The target is a bacterial HEPN domain-containing protein.

Target sequence: MKHMGRYGDWLRQAENDLEWAEHSMKGGFFSQVCFICQQCAEKALKGYCLFKGFDQIRTHSLFRIVKDLGENGMLEKHARQLDIYYISARYPDAFPDGAPFDILTEEQGDLALRAAKEILQEIKKRIQNC

Starting minibinder sequence: SSAAIKKEVESFLKVARFNTKSLRAARDDDGEDKELVEVLRQEALNALREHLKVIAKVKDDPEFAEAARKEVLEKIEQLQ

All structures and outcomes here are computed predictions, and none comes from an experiment.

What happens when the binder takes A26I and D33E? A26, on its first helix, rests against the target's I87 and Y91, while D33, in its loop, forms a salt bridge with the target's R64. The variant scores below the starting design, which remains the template, the best design so far. I26 keeps the same partners, but E33 turns to the target's Y86, and the binder's E32 loses its links to R90 and Y91. Disturbed charge pairing in the loop may be the cost.

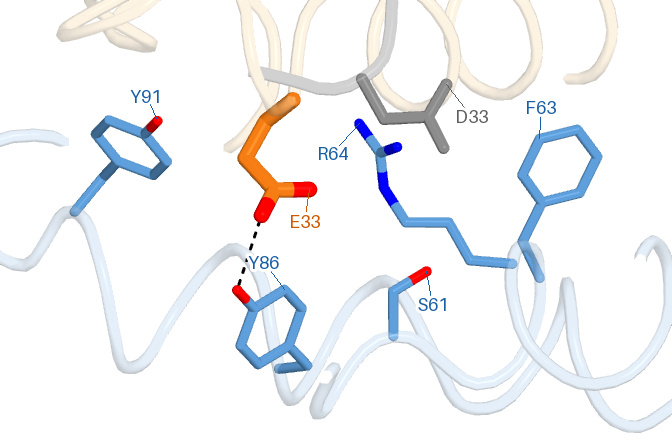
D33E beside the target's R64 and Y86, with the old side chain gray, the new one orange and target residues blue. In every panel, a dashed line is a polar contact in that particular model; only those that persist from model to model count as bonds in the text.

How about S22I with L36D? The binder's S22 touches the target's S88, and L36, on the second helix, sits against the target's F63, D83 and I87. This pair is predicted to diminish binding. The variant cannot be placed reliably, so its contacts are unknown, though a charge beside F63 and I87 is a plausible liability.

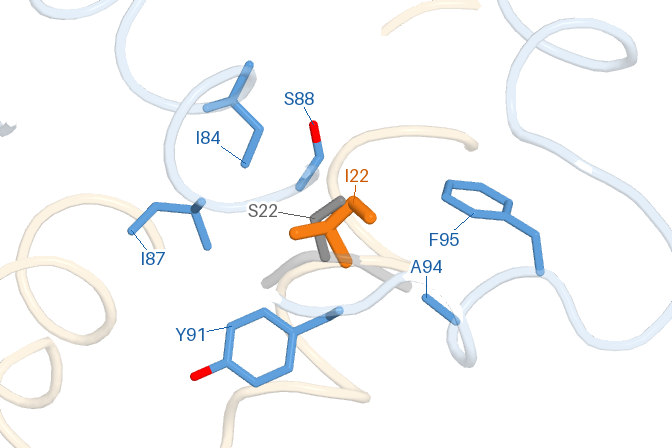
S22I among the target's I84, I87, S88 and F95.

What do N19S and L36E do together? The first replaces a contact with the target's I84, the second that same leucine by F63 and I87. The result scores far below the template, with no dependable binding geometry. Burying glutamate against hydrophobic side chains is probably costly, although N19S may contribute.

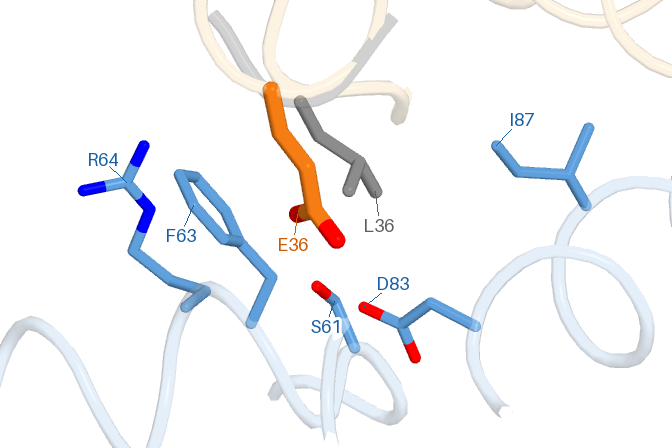
L36E, overlaid on the template's pose, near the target's F63, D83 and I87.

How does a positive charge, L36K, fare alongside L40A? Both leucines face the target, L36 at F63, D83 and I87, and L40 at R80. The mutations are predicted to diminish binding sharply, and the binder's placement is uncertain. Lysine could in principle pair with the target's D83, but losing two leucines likely matters more.

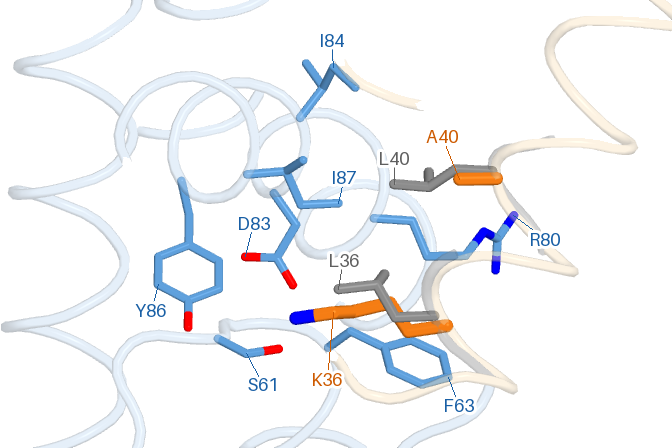
L36K and L40A, overlaid on the template's pose, with the target's F63, R80, D83 and I87.

What comes of K21L plus E35G? The binder's K21 lies against the target's F95, while E35 touches F63 and forms salt bridges with the target's R64 and K67. This variant scores above the template and takes its place. L21 still meets F95, and G35 makes no lasting contact. In the binder's loop, D29 takes over from E32 in pairing with the target's R90, and D33 hydrogen-bonds to Y86. Leucine may suit an aromatic neighbor better than lysine does, or glycine may let the loop settle differently.

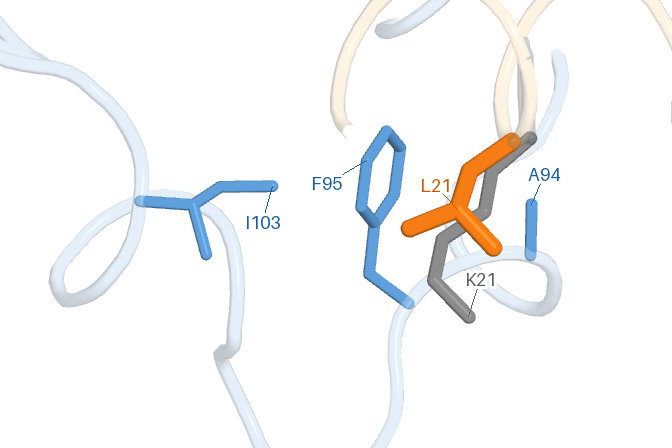
K21L next to the target's A94, F95 and I103.

Where do S11T and S22E take the new template? The binder's S11 hydrogen-bonds to the target's E107, and S22 now touches I84 and S88. They take it to a far lower score and are dropped. No trustworthy structure emerges, but glutamate beside the target's hydrophobic I84 seems a likelier cause than the conservative threonine.

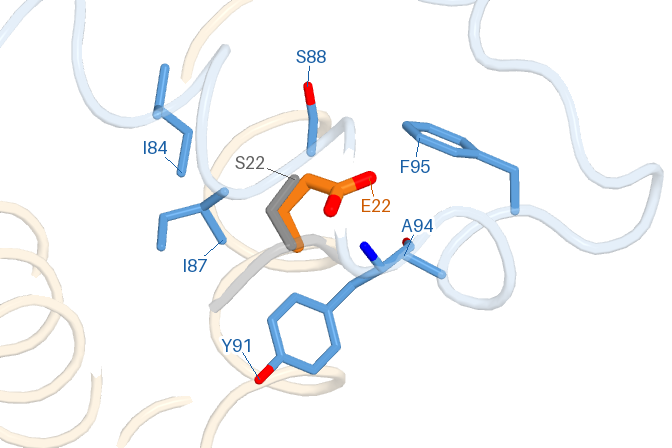
S22E with the target's I84, I87, S88 and F95.

What if the mutations are S22V and E32L? S22 contacts the target's I84 and S88, whereas E32 only grazes its R64. Predicted binding is essentially unchanged, and the template stays. V22 adds the target's I87, and L32 reaches Y86, I87 and R90. However, the binder's D33 lets go of Y86 and its N19 leaves I84, so gains and losses may cancel.

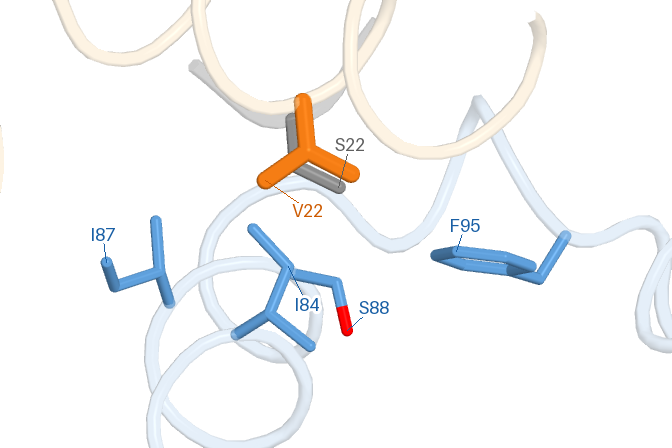
S22V facing the target's I84, I87, S88 and F95.

How does S22I do when its partner is E43D? The serine sits by the target's I84 and S88, and E43 both leans on and forms a salt bridge with the target's R80. The combination is predicted to boost binding and becomes the template. I22 spans the target's I84, I87, S88 and F95, D43 keeps the salt bridge, and the binder's K14 gains one with E107. Fuller coverage of a hydrophobic patch is a reasonable explanation, though neither mutation is tested alone. It also suggests that L36D was the trouble in the earlier S22I variant.

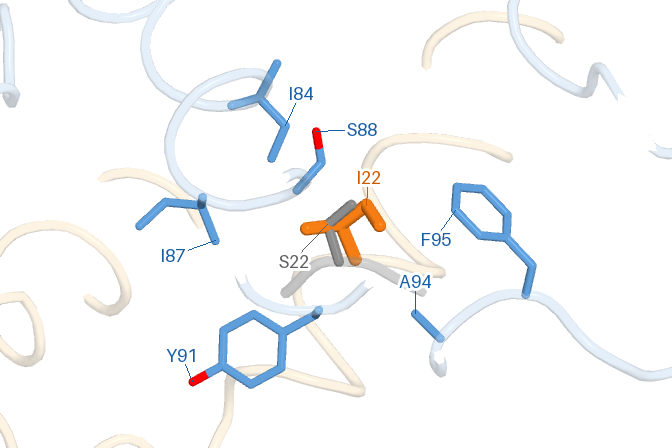
S22I surrounded by the target's I84, I87, S88, Y91 and F95.

What is the effect of V39I and L40P? On the binder's second helix, V39 touches the target's F63, and L40 touches R80, D83 and I84. The variant scores far below the template and has no reliable docked arrangement. Proline cannot donate a backbone hydrogen bond, so it probably distorts the helix as well as removing the leucine's contacts.

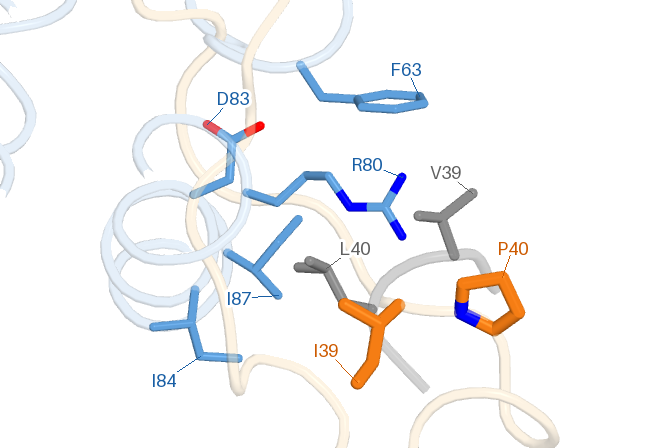
L40P and V39I, overlaid on the template's pose, near the target's F63, R80, D83 and I84.

And L21A with D29N? The binder's L21 now contacts the target's P96, while D29 has a salt bridge to R90 and a hydrogen bond to Y91. Together they are predicted to diminish binding greatly. The binder shifts: A21 meets the target's A94, and N29 touches Y91 and hydrogen-bonds to D93. The binder's K14 loses E107, and its D28 ends up near the like-charged D93. A smaller side chain and a lost charge may remove anchors that held the original position.

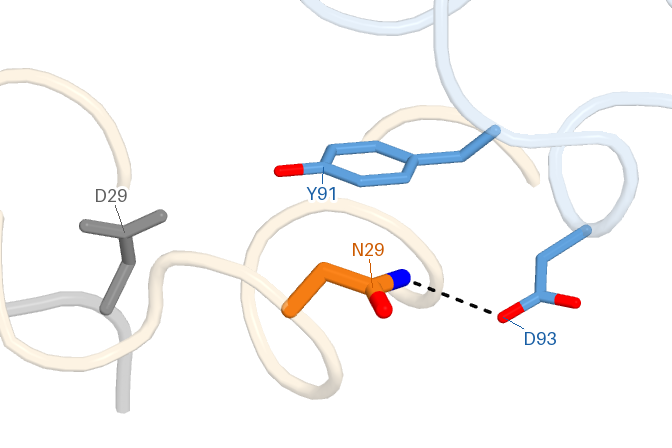
D29N by the target's Y91 and D93, with the old binder overlaid on the new pose.

What follows from K14N and D33L? K14 touches the target's T105 and pairs with E107. D33 pairs with the target's R64 and R90, hydrogen-bonds to Y86 and touches I87. The variant scores about level with the template and is not kept. N14 retains T105, and L33 lies against Y86 and R90. The binder's E32 picks up a salt bridge to R90 as D29 loses its own, which suggests that loop residues can cover for one another.

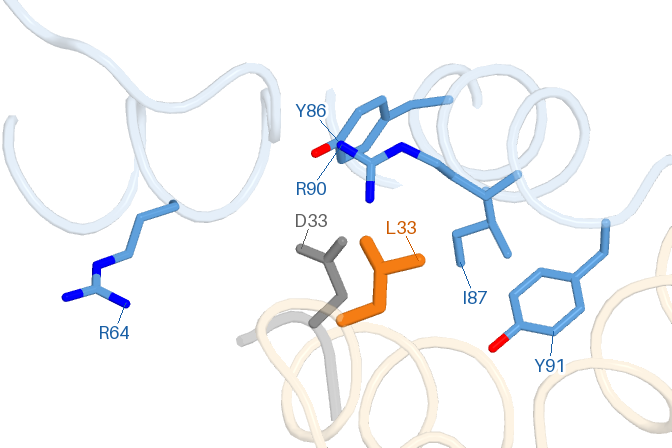
D33L amid the target's R64, Y86, I87 and R90.

How does the binder respond to F18V and V37W? F18 nestles among the target's I84, Y85, S88, F95, I103 and L104, while V37 hardly reaches I87. These mutations are predicted to diminish binding. V18 contacts only the target's I103 and Q108, and W37 stays at the margin. Valine is probably too small for the space the ring filled.

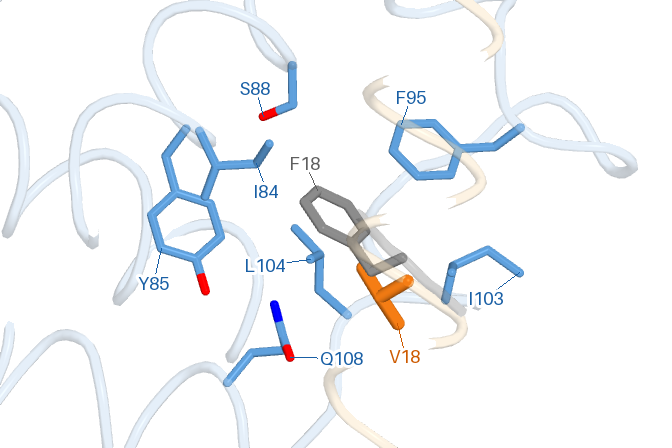
F18V with the target's Y85, F95, I103, L104 and Q108.

What about N19W and E32Q? N19 just brushes the target's I84, and E32 has a backbone hydrogen bond with its R64. The pair neither boosts nor diminishes predicted binding appreciably, so the template stands. W19 lies against the target's Q81 and I84, and Q32 skims Y86. The added surface may be offset as the binder's F18 loses S88 and its L21 loses P96.

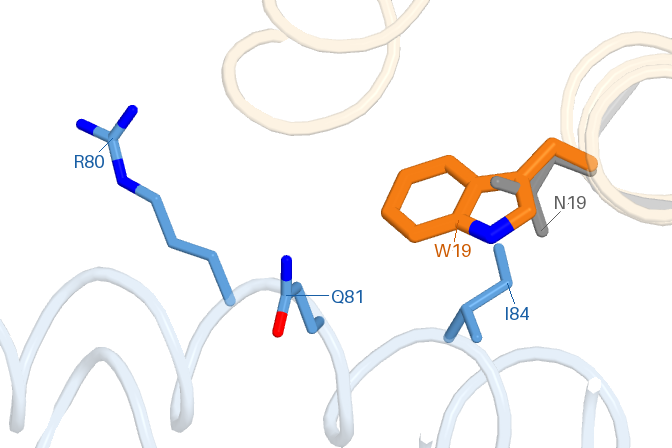
N19W alongside the target's R80, Q81 and I84.

Where does F18Q with A25L land? F18 occupies the target's patch around Y85, F95 and I103, and A25 touches its Y91 and A94. It scores below the template. Q18 reaches only the target's I103 and Q108, L25 contacts A94 and P96, and the binder's D29 loses its hydrogen bond to Y91. The resemblance to F18V points to the missing ring, although A25L could share the blame.

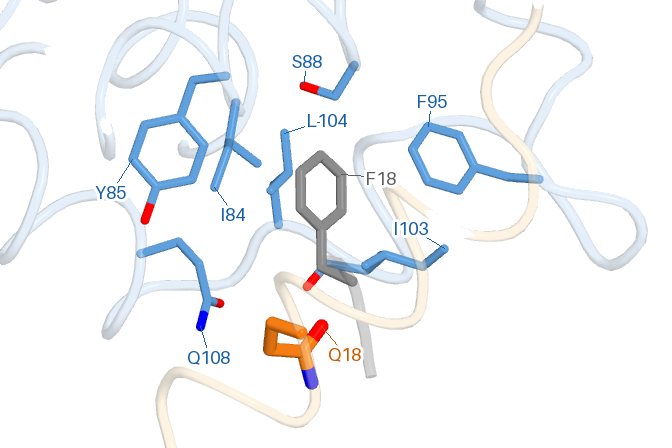
F18Q among the target's Y85, F95, I103, L104 and Q108.

What do A26V and L36I bring? A26 touches the target's Y91, and L36 fits against its F63, D83, Y86 and I87. The changes are predicted to diminish binding. V26 keeps Y91, but I36 trades all of leucine's partners for the target's S61 and R64. Shape seems to matter here along with hydrophobicity, since isoleucine branches closer to the backbone. Both new residues also tend to favor helices less than those they replace.

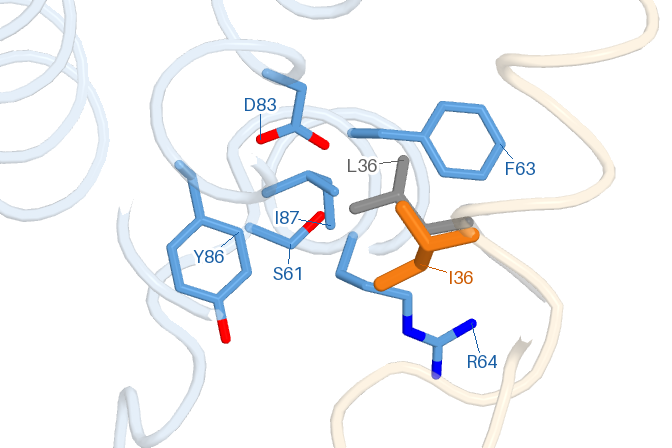
L36I with the target's S61, F63, R64 and I87.

How do I22F and D29E play out? I22 covers the target's I84, I87, S88 and F95, and D29 links to its R90 and Y91. This variant scores above the template and replaces it. F22 contacts the target's S88, Y91, A94 and F95, E29 preserves both polar links, and the binder's F18 adds Q108. A ring beside the aromatic Y91 and F95 may explain the gain, though glutamate's longer reach could also help.

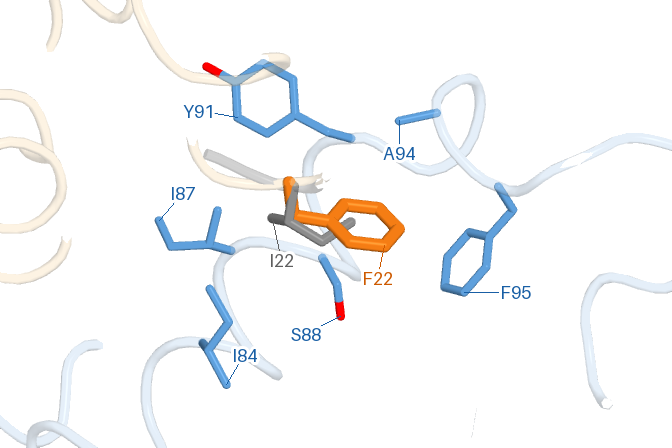
I22F beside the target's S88, Y91, A94 and F95.

That variant is the best overall. It carries K21L, S22F, D29E, E35G and E43D, scores far above the start, and has a confidently predicted interface.

Final sequence: SSAAIKKEVESFLKVARFNTLFLRAARDEDGEDKGLVEVLRQDALNALREHLKVIAKVKDDPEFAEAARKEVLEKIEQLQ

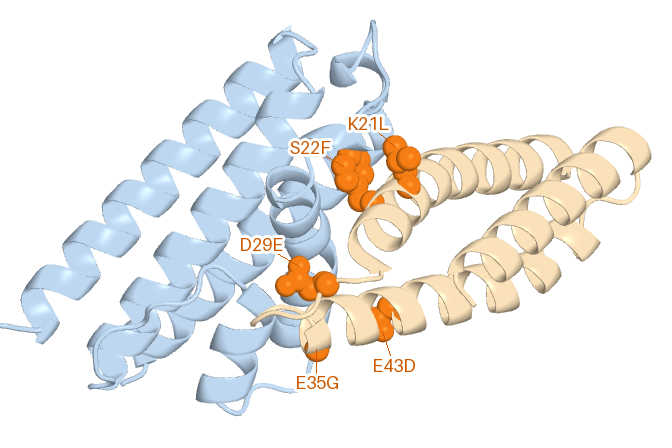
The final complex, with the target pale blue, the binder pale orange and side chains that differ from the start as orange spheres.

So what does this target want from a binder? Mutations always came in pairs, so individual preferences are inferences. On the binder's first helix, the predictions favor phenylalanine at 18, against the target's I84, Y85, I103 and L104, and a large hydrophobic residue at 22, with phenylalanine by Y91 and F95 in the best design. On the second helix, they favor leucines at 36 and 40, covering the target's F63, D83, I84 and I87, and an acid at 43 for R80. In the loop, they favor an acid at 29 facing the target's R90 and Y91. Leucine at 21 and glycine at 35 are favored as a pair, though neither has a steady final contact to explain why.

Binder positions 14, 32 and 33 look more forgiving. The predictions argue against a charge or an isoleucine at 36, glutamate at 22, a smaller side chain at 18, proline at 40, valine or isoleucine at 26, and shrinking 21 while neutralizing 29.